Student: One methionine on this target, a DUF6933 domain-containing protein from Mycoplasmatota, meets three side chains of a 94-residue minibinder.

The target sequence is MYAWHAHFLKRSGKNLLVLMHDLSRFTVVFYGLKKSHIKELYPMISVGVMNAMMDAGIPLDAIGAYVDRRPESFSFNKTKHRTLVARLNKAVEMVDHILGTDGYHPDSIEQRHAGLFCNELLVCEDNYKVCYHPEEKLREYLELLIK

The starting binder is RAYFRAILRSAGKIGRLYEDEIKPADPRARLIPRLMFDEDGDYFLVITLISDNGDPFLGASPETRDRFLELAREFLRRFPREIIRIGDEELSAN

Predicted structure:
Amino acid sequence: MYAWHAHFLKRSGKNLLVLMHDLSRFTVVFYGLKKSHIKELYPMISVGVMNAMMDAGIPLDAIGAYVDRRPESFSFNKTKHRTLVARLNKAVEMVDHILGTDGYHPDSIEQRHAGLFCNELLVCEDNYKVCYHPEEKLREYLELLIK
Amino acid sequence: RAYFRAILRSAGKIGRLYEDEIKPADPRARLIPRLMFDEDGDYFLVITLISDNGDPFLGASPETRDRFLELAREFLRRFPREIIRIGDEELSAN
């Protein structure tokens, strides 16, 4: 439930960080990262994830339950799981397209419009037998924490 | 980190009241939370209750409105940096 994977890359001369929740494919996008952000990466990610959850309409008490129970440390490691890597790479391709077509917000590293777009899409697995919207799936997981 | 846990735990009561009593009574009423950025680089939580109908409590009972305001003022007394807005007006802790 608390596992995320991340892809960090340069795009058009700026640092792009894309996070994806392993179980739901919920996506959070940061763009234009500077050295100051990278030095304090965990607080930045924490705020961006919370705002993305709020943007998706996930109830505040469910978000609070997640924050209360999540691991205190967060690390980025390359994964050997081909499915998770493929899903993350598709999300990065989608984000790159959105930033190119719709632009980006230069005054914030949080690219809320890109994340919202990814999280509203219908995603499928198991040869289109299982389909869901990442934001709805994440909400389902988080609401289990308050029951 | 611990600060966000405490804030969200307390704000969660407000969110739950909205989900259980305000939203069902008026689907156009929206509770919009956001972590905002001050000039010193610190984040704070802004919660806005707004409706396209003007009054977000229009469909709710007077008891629900009073409970919302009680919870919101209690939150603001505990976390005076944070902001709660109802429509265009910022709520006072008192």

What surrounds that methionine?

Tutor: Target Met54 lies in a nonpolar, helical patch with Val47, Met50, Leu60 and Val67, bordered by charged residues. The binder covers it with its first helix and two strands. All structures and outcomes here are computed predictions, with nothing measured in a lab. Each candidate is made from, and compared with, the best design so far, called the reference.

Student: Where does the candidate with R1H and G15P stand against the reference?

Tutor: Far behind in predicted binding. Binder Arg1, in a loop, forms a salt bridge with target Glu72, while binder Gly15 has no lasting contact. The candidate has no reliable placement on the target. Proline may disrupt the first helix, though the two changes are not separated.

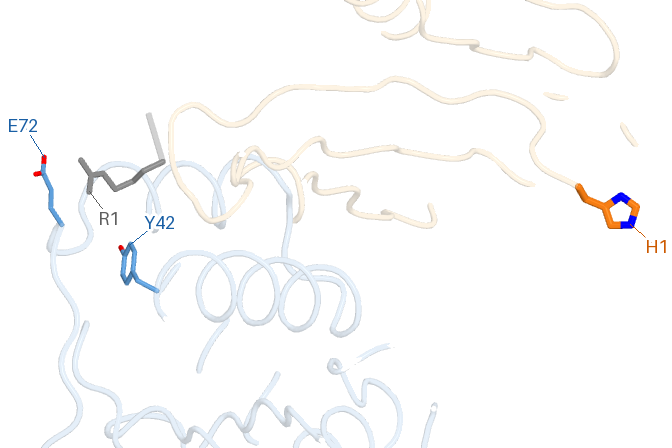
R1H near target Tyr42 and Glu72, with the candidate overlaid on the earlier pose, the old side chain gray, the new one orange and target residues blue. Each close-up shows one of several predicted models, with close polar atoms joined by dashes; the text counts only contacts that most of the models share.

Student: True or false: L35E changes binding very little.

Tutor: False; predicted binding deteriorates sharply. Leu35, on the binder's first strand, rests against target Val47, Met50 and Met54 and makes a backbone hydrogen bond to Asn51. With glutamate, no convincing complex emerges, probably because burying a charge among nonpolar side chains is costly.

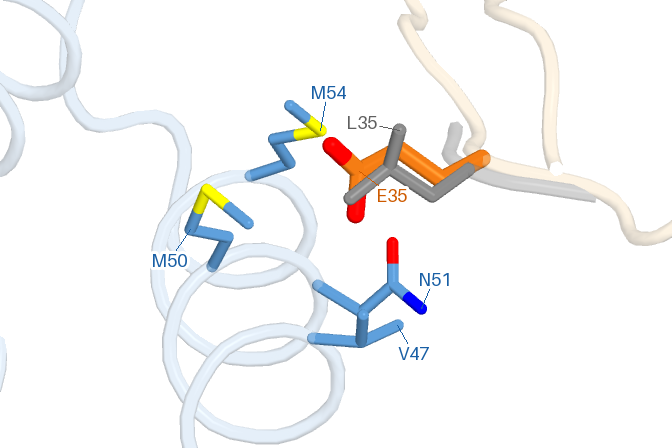
L35E with target Val47, Met50, Asn51 and Met54.

Student: Is P33F likely to make the binder stickier?

Tutor: No, it is predicted to be much less sticky. Binder Pro33, on the same strand, sits against target Met54 and Leu60, and phenylalanine leaves the binder's position uncertain. The ring is suitably nonpolar but may be too large.

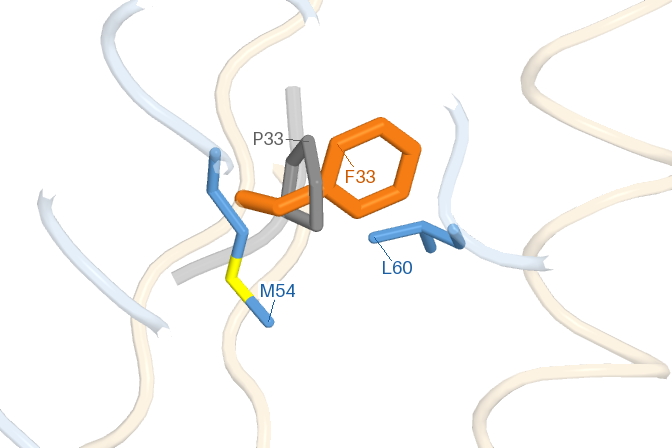
P33F with target Met54 and Leu60.

Student: Following R9H, how does the binder compare?

Tutor: It is expected to bind comparably, so the reference stays. Arg9, in the binder's first helix, forms a salt bridge with target Asp68, whereas histidine finds no steady partner. Other contacts shift too, but the result suggests that this bridge is dispensable.

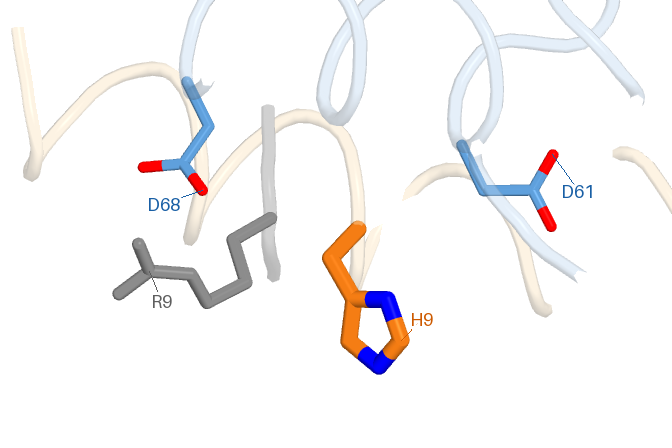
R9H with target Asp61 and Asp68.

Student: Do P33I, L35I and R78E together improve or spoil binding?

Tutor: They spoil it badly in the prediction. Binder Pro33 and Leu35 both touch target Met54, while Arg78, in the binder's second helix, has no regular contact. The candidate cannot be placed with confidence. Isoleucine branches close to the backbone and may fit poorly, but no single change can be blamed.

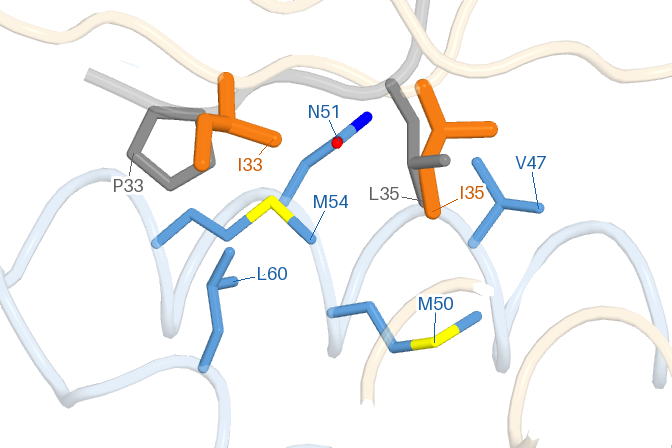
L35I and P33I with target Val47, Met50, Asn51, Met54 and Leu60.

Student: Where do R5F and L8Y leave the binder?

Tutor: Far behind the reference, as modelled. In the binder's first helix, Arg5 lies against target Val67 and Asp68 and hydrogen-bonds to the Val67 backbone, and binder Leu8 meets target Gly64 and Val67. No dependable arrangement remains, perhaps because two aromatic rings crowd the closely spaced helices.

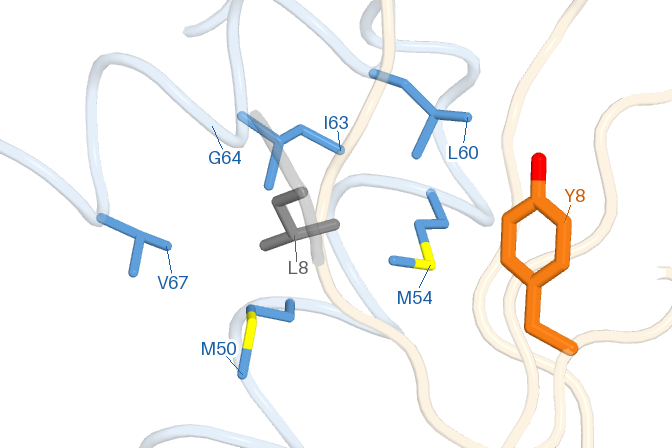
L8Y, overlaid on the earlier pose, with target Met50, Met54, Leu60, Ile63, Gly64 and Val67.

Student: True or false: A11M makes little difference to binding.

Tutor: False; computed binding is far worse. Ala11, in the binder's first helix, only grazes target Leu60, yet methionine leaves the complex unresolved. A light contact need not mean spare room, and a long side chain may not fit here.

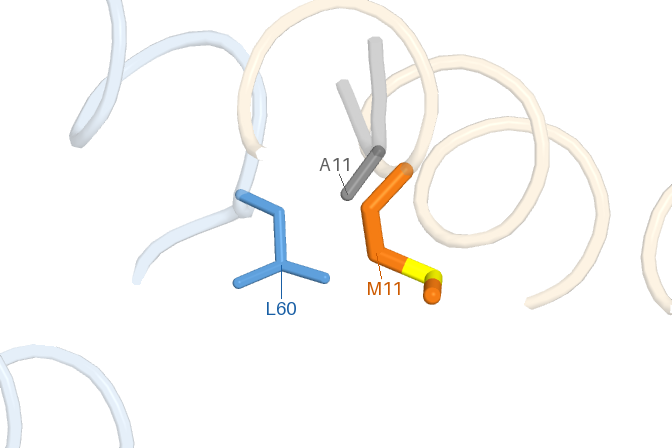
A11M with target Leu60.

Student: Are A11E and L31Y likely to make it stickier?

Tutor: No, much less sticky by prediction. Binder Ala11 and first-strand Leu31 each brush target Leu60, and the candidate finds no clear seat. Charge beside that leucine or added bulk could be responsible.

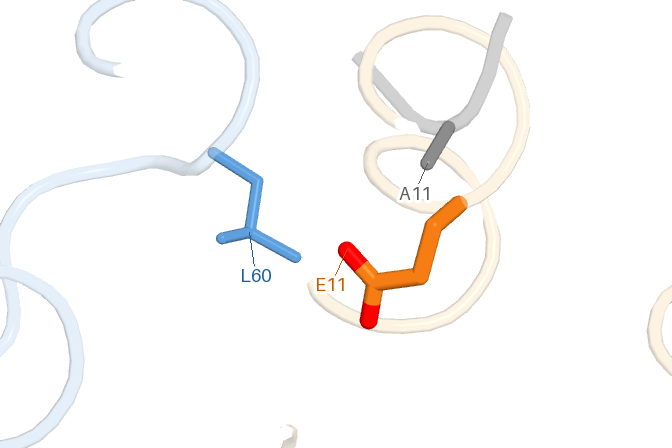
A11E with target Leu60.

Student: After P33W and R34D, how does binding compare?

Tutor: It is predicted to be far worse. Binder Arg34 lies against target Arg112, a like charge, so aspartate looks attractive, but there is no trustworthy complex in which to see them pair. Tryptophan may overfill the space by target Met54 and Leu60, as suspected for phenylalanine, masking any benefit.

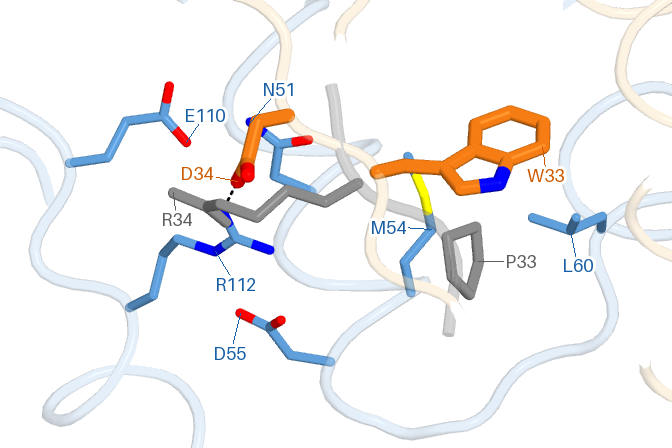
R34D and P33W with target Asn51, Met54, Asp55, Leu60, Glu110 and Arg112.

Student: Does L35Q tend to improve or spoil binding?

Tutor: It tends to spoil predicted binding, though less severely than L35E. Glutamine touches target Asn51 and Met54 but loses leucine's contacts with Val47 and Met50 and the backbone hydrogen bond. A neutral polar group seems easier to accommodate than a charge, while still a poor substitute for leucine.

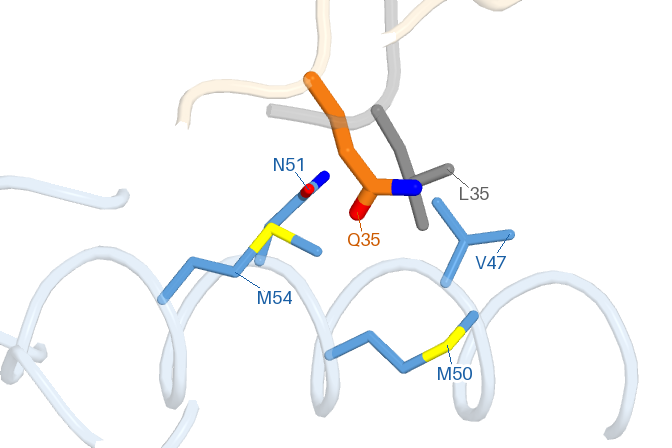
L35Q with target Val47, Met50, Asn51 and Met54.

Student: Where does the R1S candidate stand?

Tutor: Far ahead in predicted binding, and it becomes the reference. Serine gives up the salt bridge to target Glu72 and has no steady contact of its own. Binder Phe37, on the first strand, now meets target Val47, while binder Phe4 leaves that valine and binder Arg5 loses its contacts with target Val67. The binder may settle differently, but the contacts do not clearly explain so large a gain.

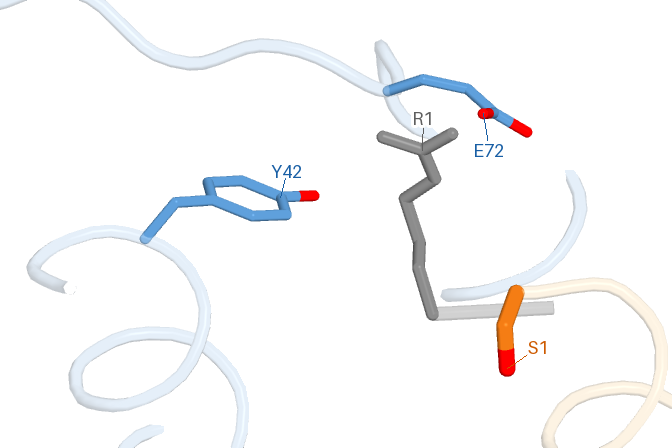
R1S with target Tyr42 and Glu72.

Student: True or false: adding F4L, R9E and F75H changes binding very little.

Tutor: True, according to the prediction, and this candidate is set aside. In the binder's first helix, Leu4 keeps phenylalanine's contact with target Met50, and Glu9 loses the bridge to target Asp68. Binder position 75, in the second helix, has no stable contact either way. Elsewhere, binder Phe37 gains target Pro43 and binder Leu35 loses target Met54. A level result can hide opposing effects.

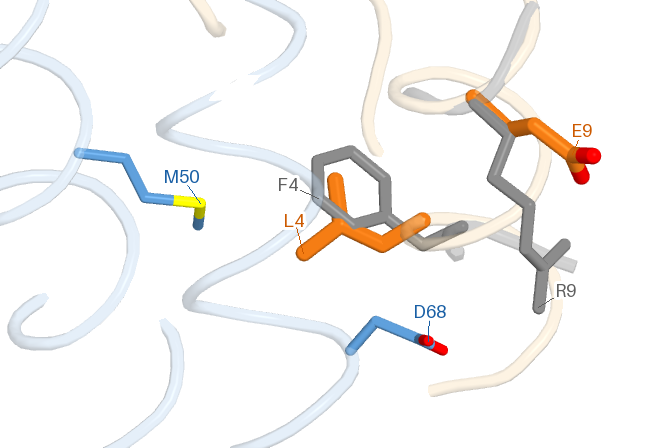
F4L and R9E with target Met50 and Asp68.

Student: Are L8F, Y43E and L45T likely to make the binder stickier?

Tutor: No, it is expected to be far less sticky. Binder Phe8 reaches target Met50, Met54, Leu60 and Ile63 as well as leucine's partners, Gly64 and Val67. On the binder's second strand, however, Glu43 only skims target Val47, where tyrosine sits firmly, and Thr45 loses a faint contact with target Met54. Either a more polar strand or a crowded ring could outweigh the added contacts.

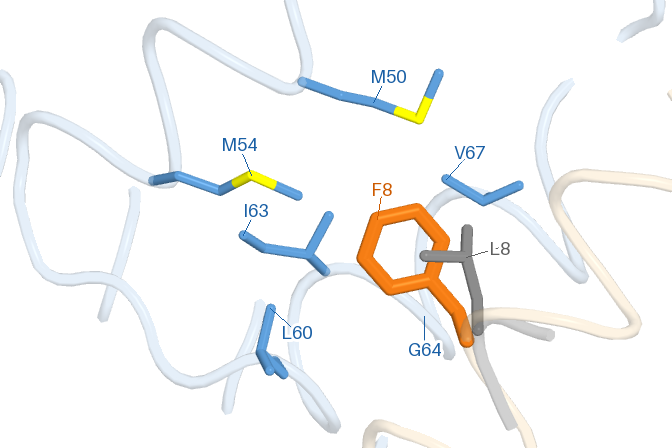
L8F with target Met50, Met54, Leu60, Ile63, Gly64 and Val67.

Student: Following F4Y, E19Y and F37Y, how does it compare?

Tutor: Modelled binding is far worse. Binder position 4 loses target Met50, and position 19, in the same helix, loses target Pro59 and a salt bridge with Arg139. Binder Tyr37 still meets target Val47. Hydroxyl groups may be unwelcome on the nonpolar patch, but the three effects are entangled.

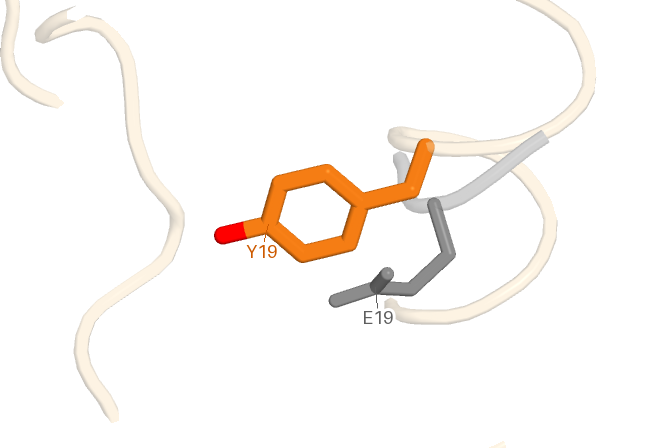
E19Y, with the old binder overlaid on the new pose and no target residue near enough to draw.

Student: Does F37W improve or spoil binding?

Tutor: It greatly spoils predicted binding. Tryptophan touches target Val47 just as phenylalanine does, so the contacts do not explain the drop. The larger ring may simply sit less well.

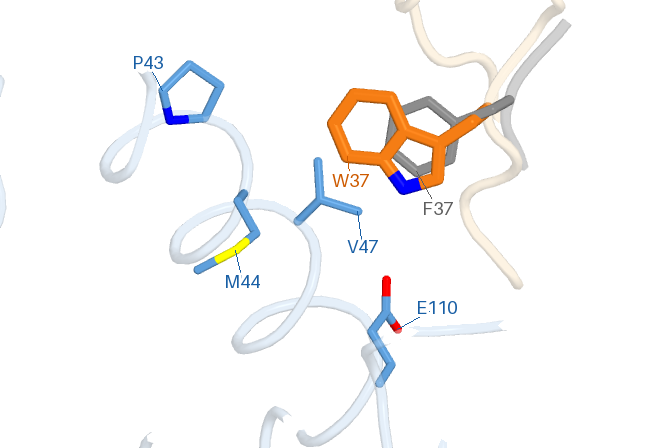
F37W with target Pro43, Met44, Val47 and Glu110.

Student: Where does a candidate with just F4L and R9E stand?

Tutor: Ahead in predicted binding, so both changes join R1S in the reference. Binder Leu4 keeps target Met50 and adds Val67, while binder Glu9 gives up target Asp68 and only grazes Asp61. Leucine may fit better, though neither change is tested alone. The earlier level candidate differs only by F75H, which suggests that histidine cancels the gain, perhaps by disturbing the binder's own fold.

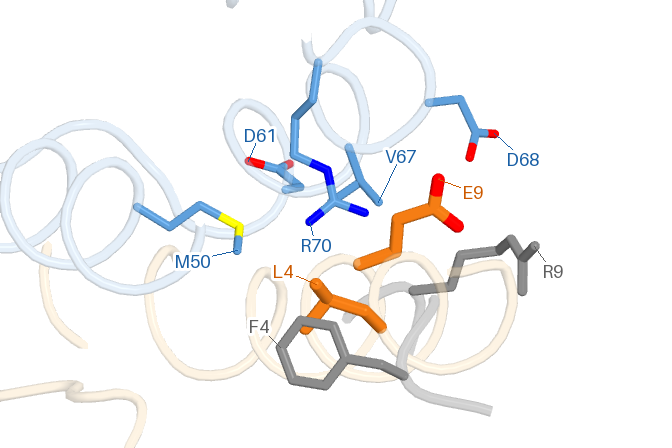
F4L and R9E with target Met50, Asp61, Val67, Asp68 and Arg70.

Student: True or false: D26N, R34E and Y43P together change binding very little.

Tutor: False; predicted binding improves, and all three are carried forward. Binder Glu34 still lies against target Arg112, but a salt bridge replaces the meeting of two positive charges. Binder loop position 26 has no steady contact before or after, and the new proline retains little of tyrosine's contact with target Val47. The charge reversal is a plausible cause, although no candidate isolates it.

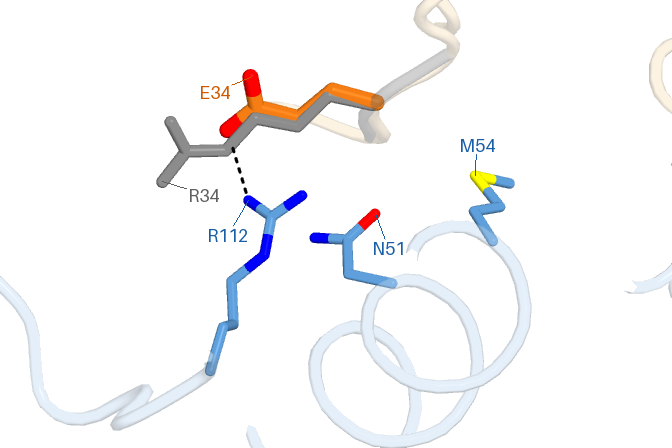
R34E with target Asn51, Met54 and Arg112.

Student: Are S1M, P33M and E34Q likely to make it stickier?

Tutor: No, far less sticky in the prediction, so the reference stands. Binder Ser1 lightly touches target Val67 and Arg70, binder Pro33 meets target Met54 and Leu60, and binder Glu34 pairs with target Arg112. The candidate has no credible bound arrangement. Glutamine cannot form that salt bridge, and the proline is again replaced by something larger, but any of the three could contribute.

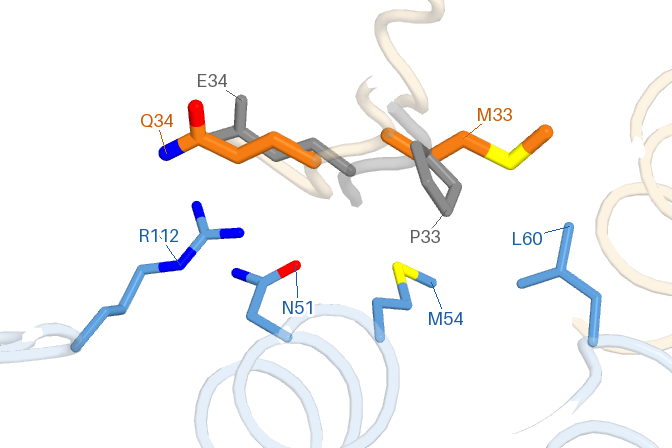
P33M and E34Q with target Asn51, Met54, Leu60 and Arg112.

Student: Which design is best overall?

Tutor: The one carrying R1S, F4L, R9E, D26N, R34E and Y43P. Its predicted binding is far better than that of the start, and its interface is modelled with confidence.

Its sequence is SAYLRAILESAGKIGRLYEDEIKPANPRARLIPELMFDEDGDPFLVITLISDNGDPFLGASPETRDRFLELAREFLRRFPREIIRIGDEELSAN

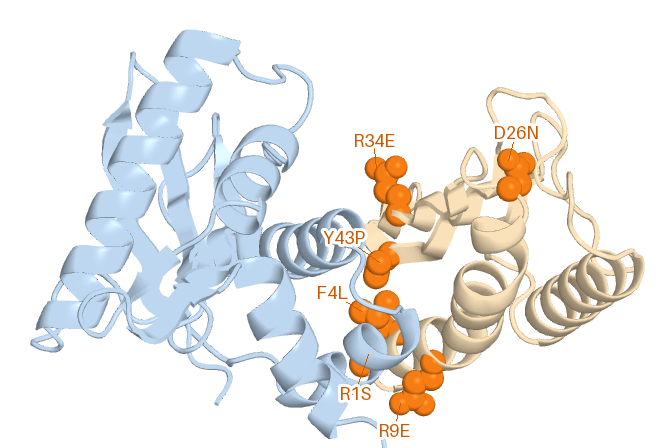
The whole final complex, with the target pale blue, the binder pale orange and side chains that differ from the start as orange spheres.

Student: What does this target want from a binder?

Tutor: The predictions favor a closely fitted nonpolar centre. On the binder's first strand, that means Pro33 against target Met54 and Leu60, Leu35 against target Met50 and Met54 with a backbone hydrogen bond to Asn51, and Phe37 against target Met44 and Val47. The binder's first helix adds Leu4 on target Met50 and Val67, and Leu8 on target Ile63 and Gly64.

Around that centre, the favored design pairs opposite charges: binder Arg5 with target Asp68, binder Arg16 with target Asp61, and binder Glu34 with target Arg112. Not every salt bridge is worth keeping, since serine is preferred to arginine at binder position 1 and binder Arg9 appears expendable.

On the binder, the predictions argue against polar or charged residues at 35, phenylalanine at 33, methionine at 11 and tryptophan at 37. Other replacements for Pro33, aromatic rings at 8, proline at 15 and histidine at 75 also look unfavorable, though they appear only alongside other changes.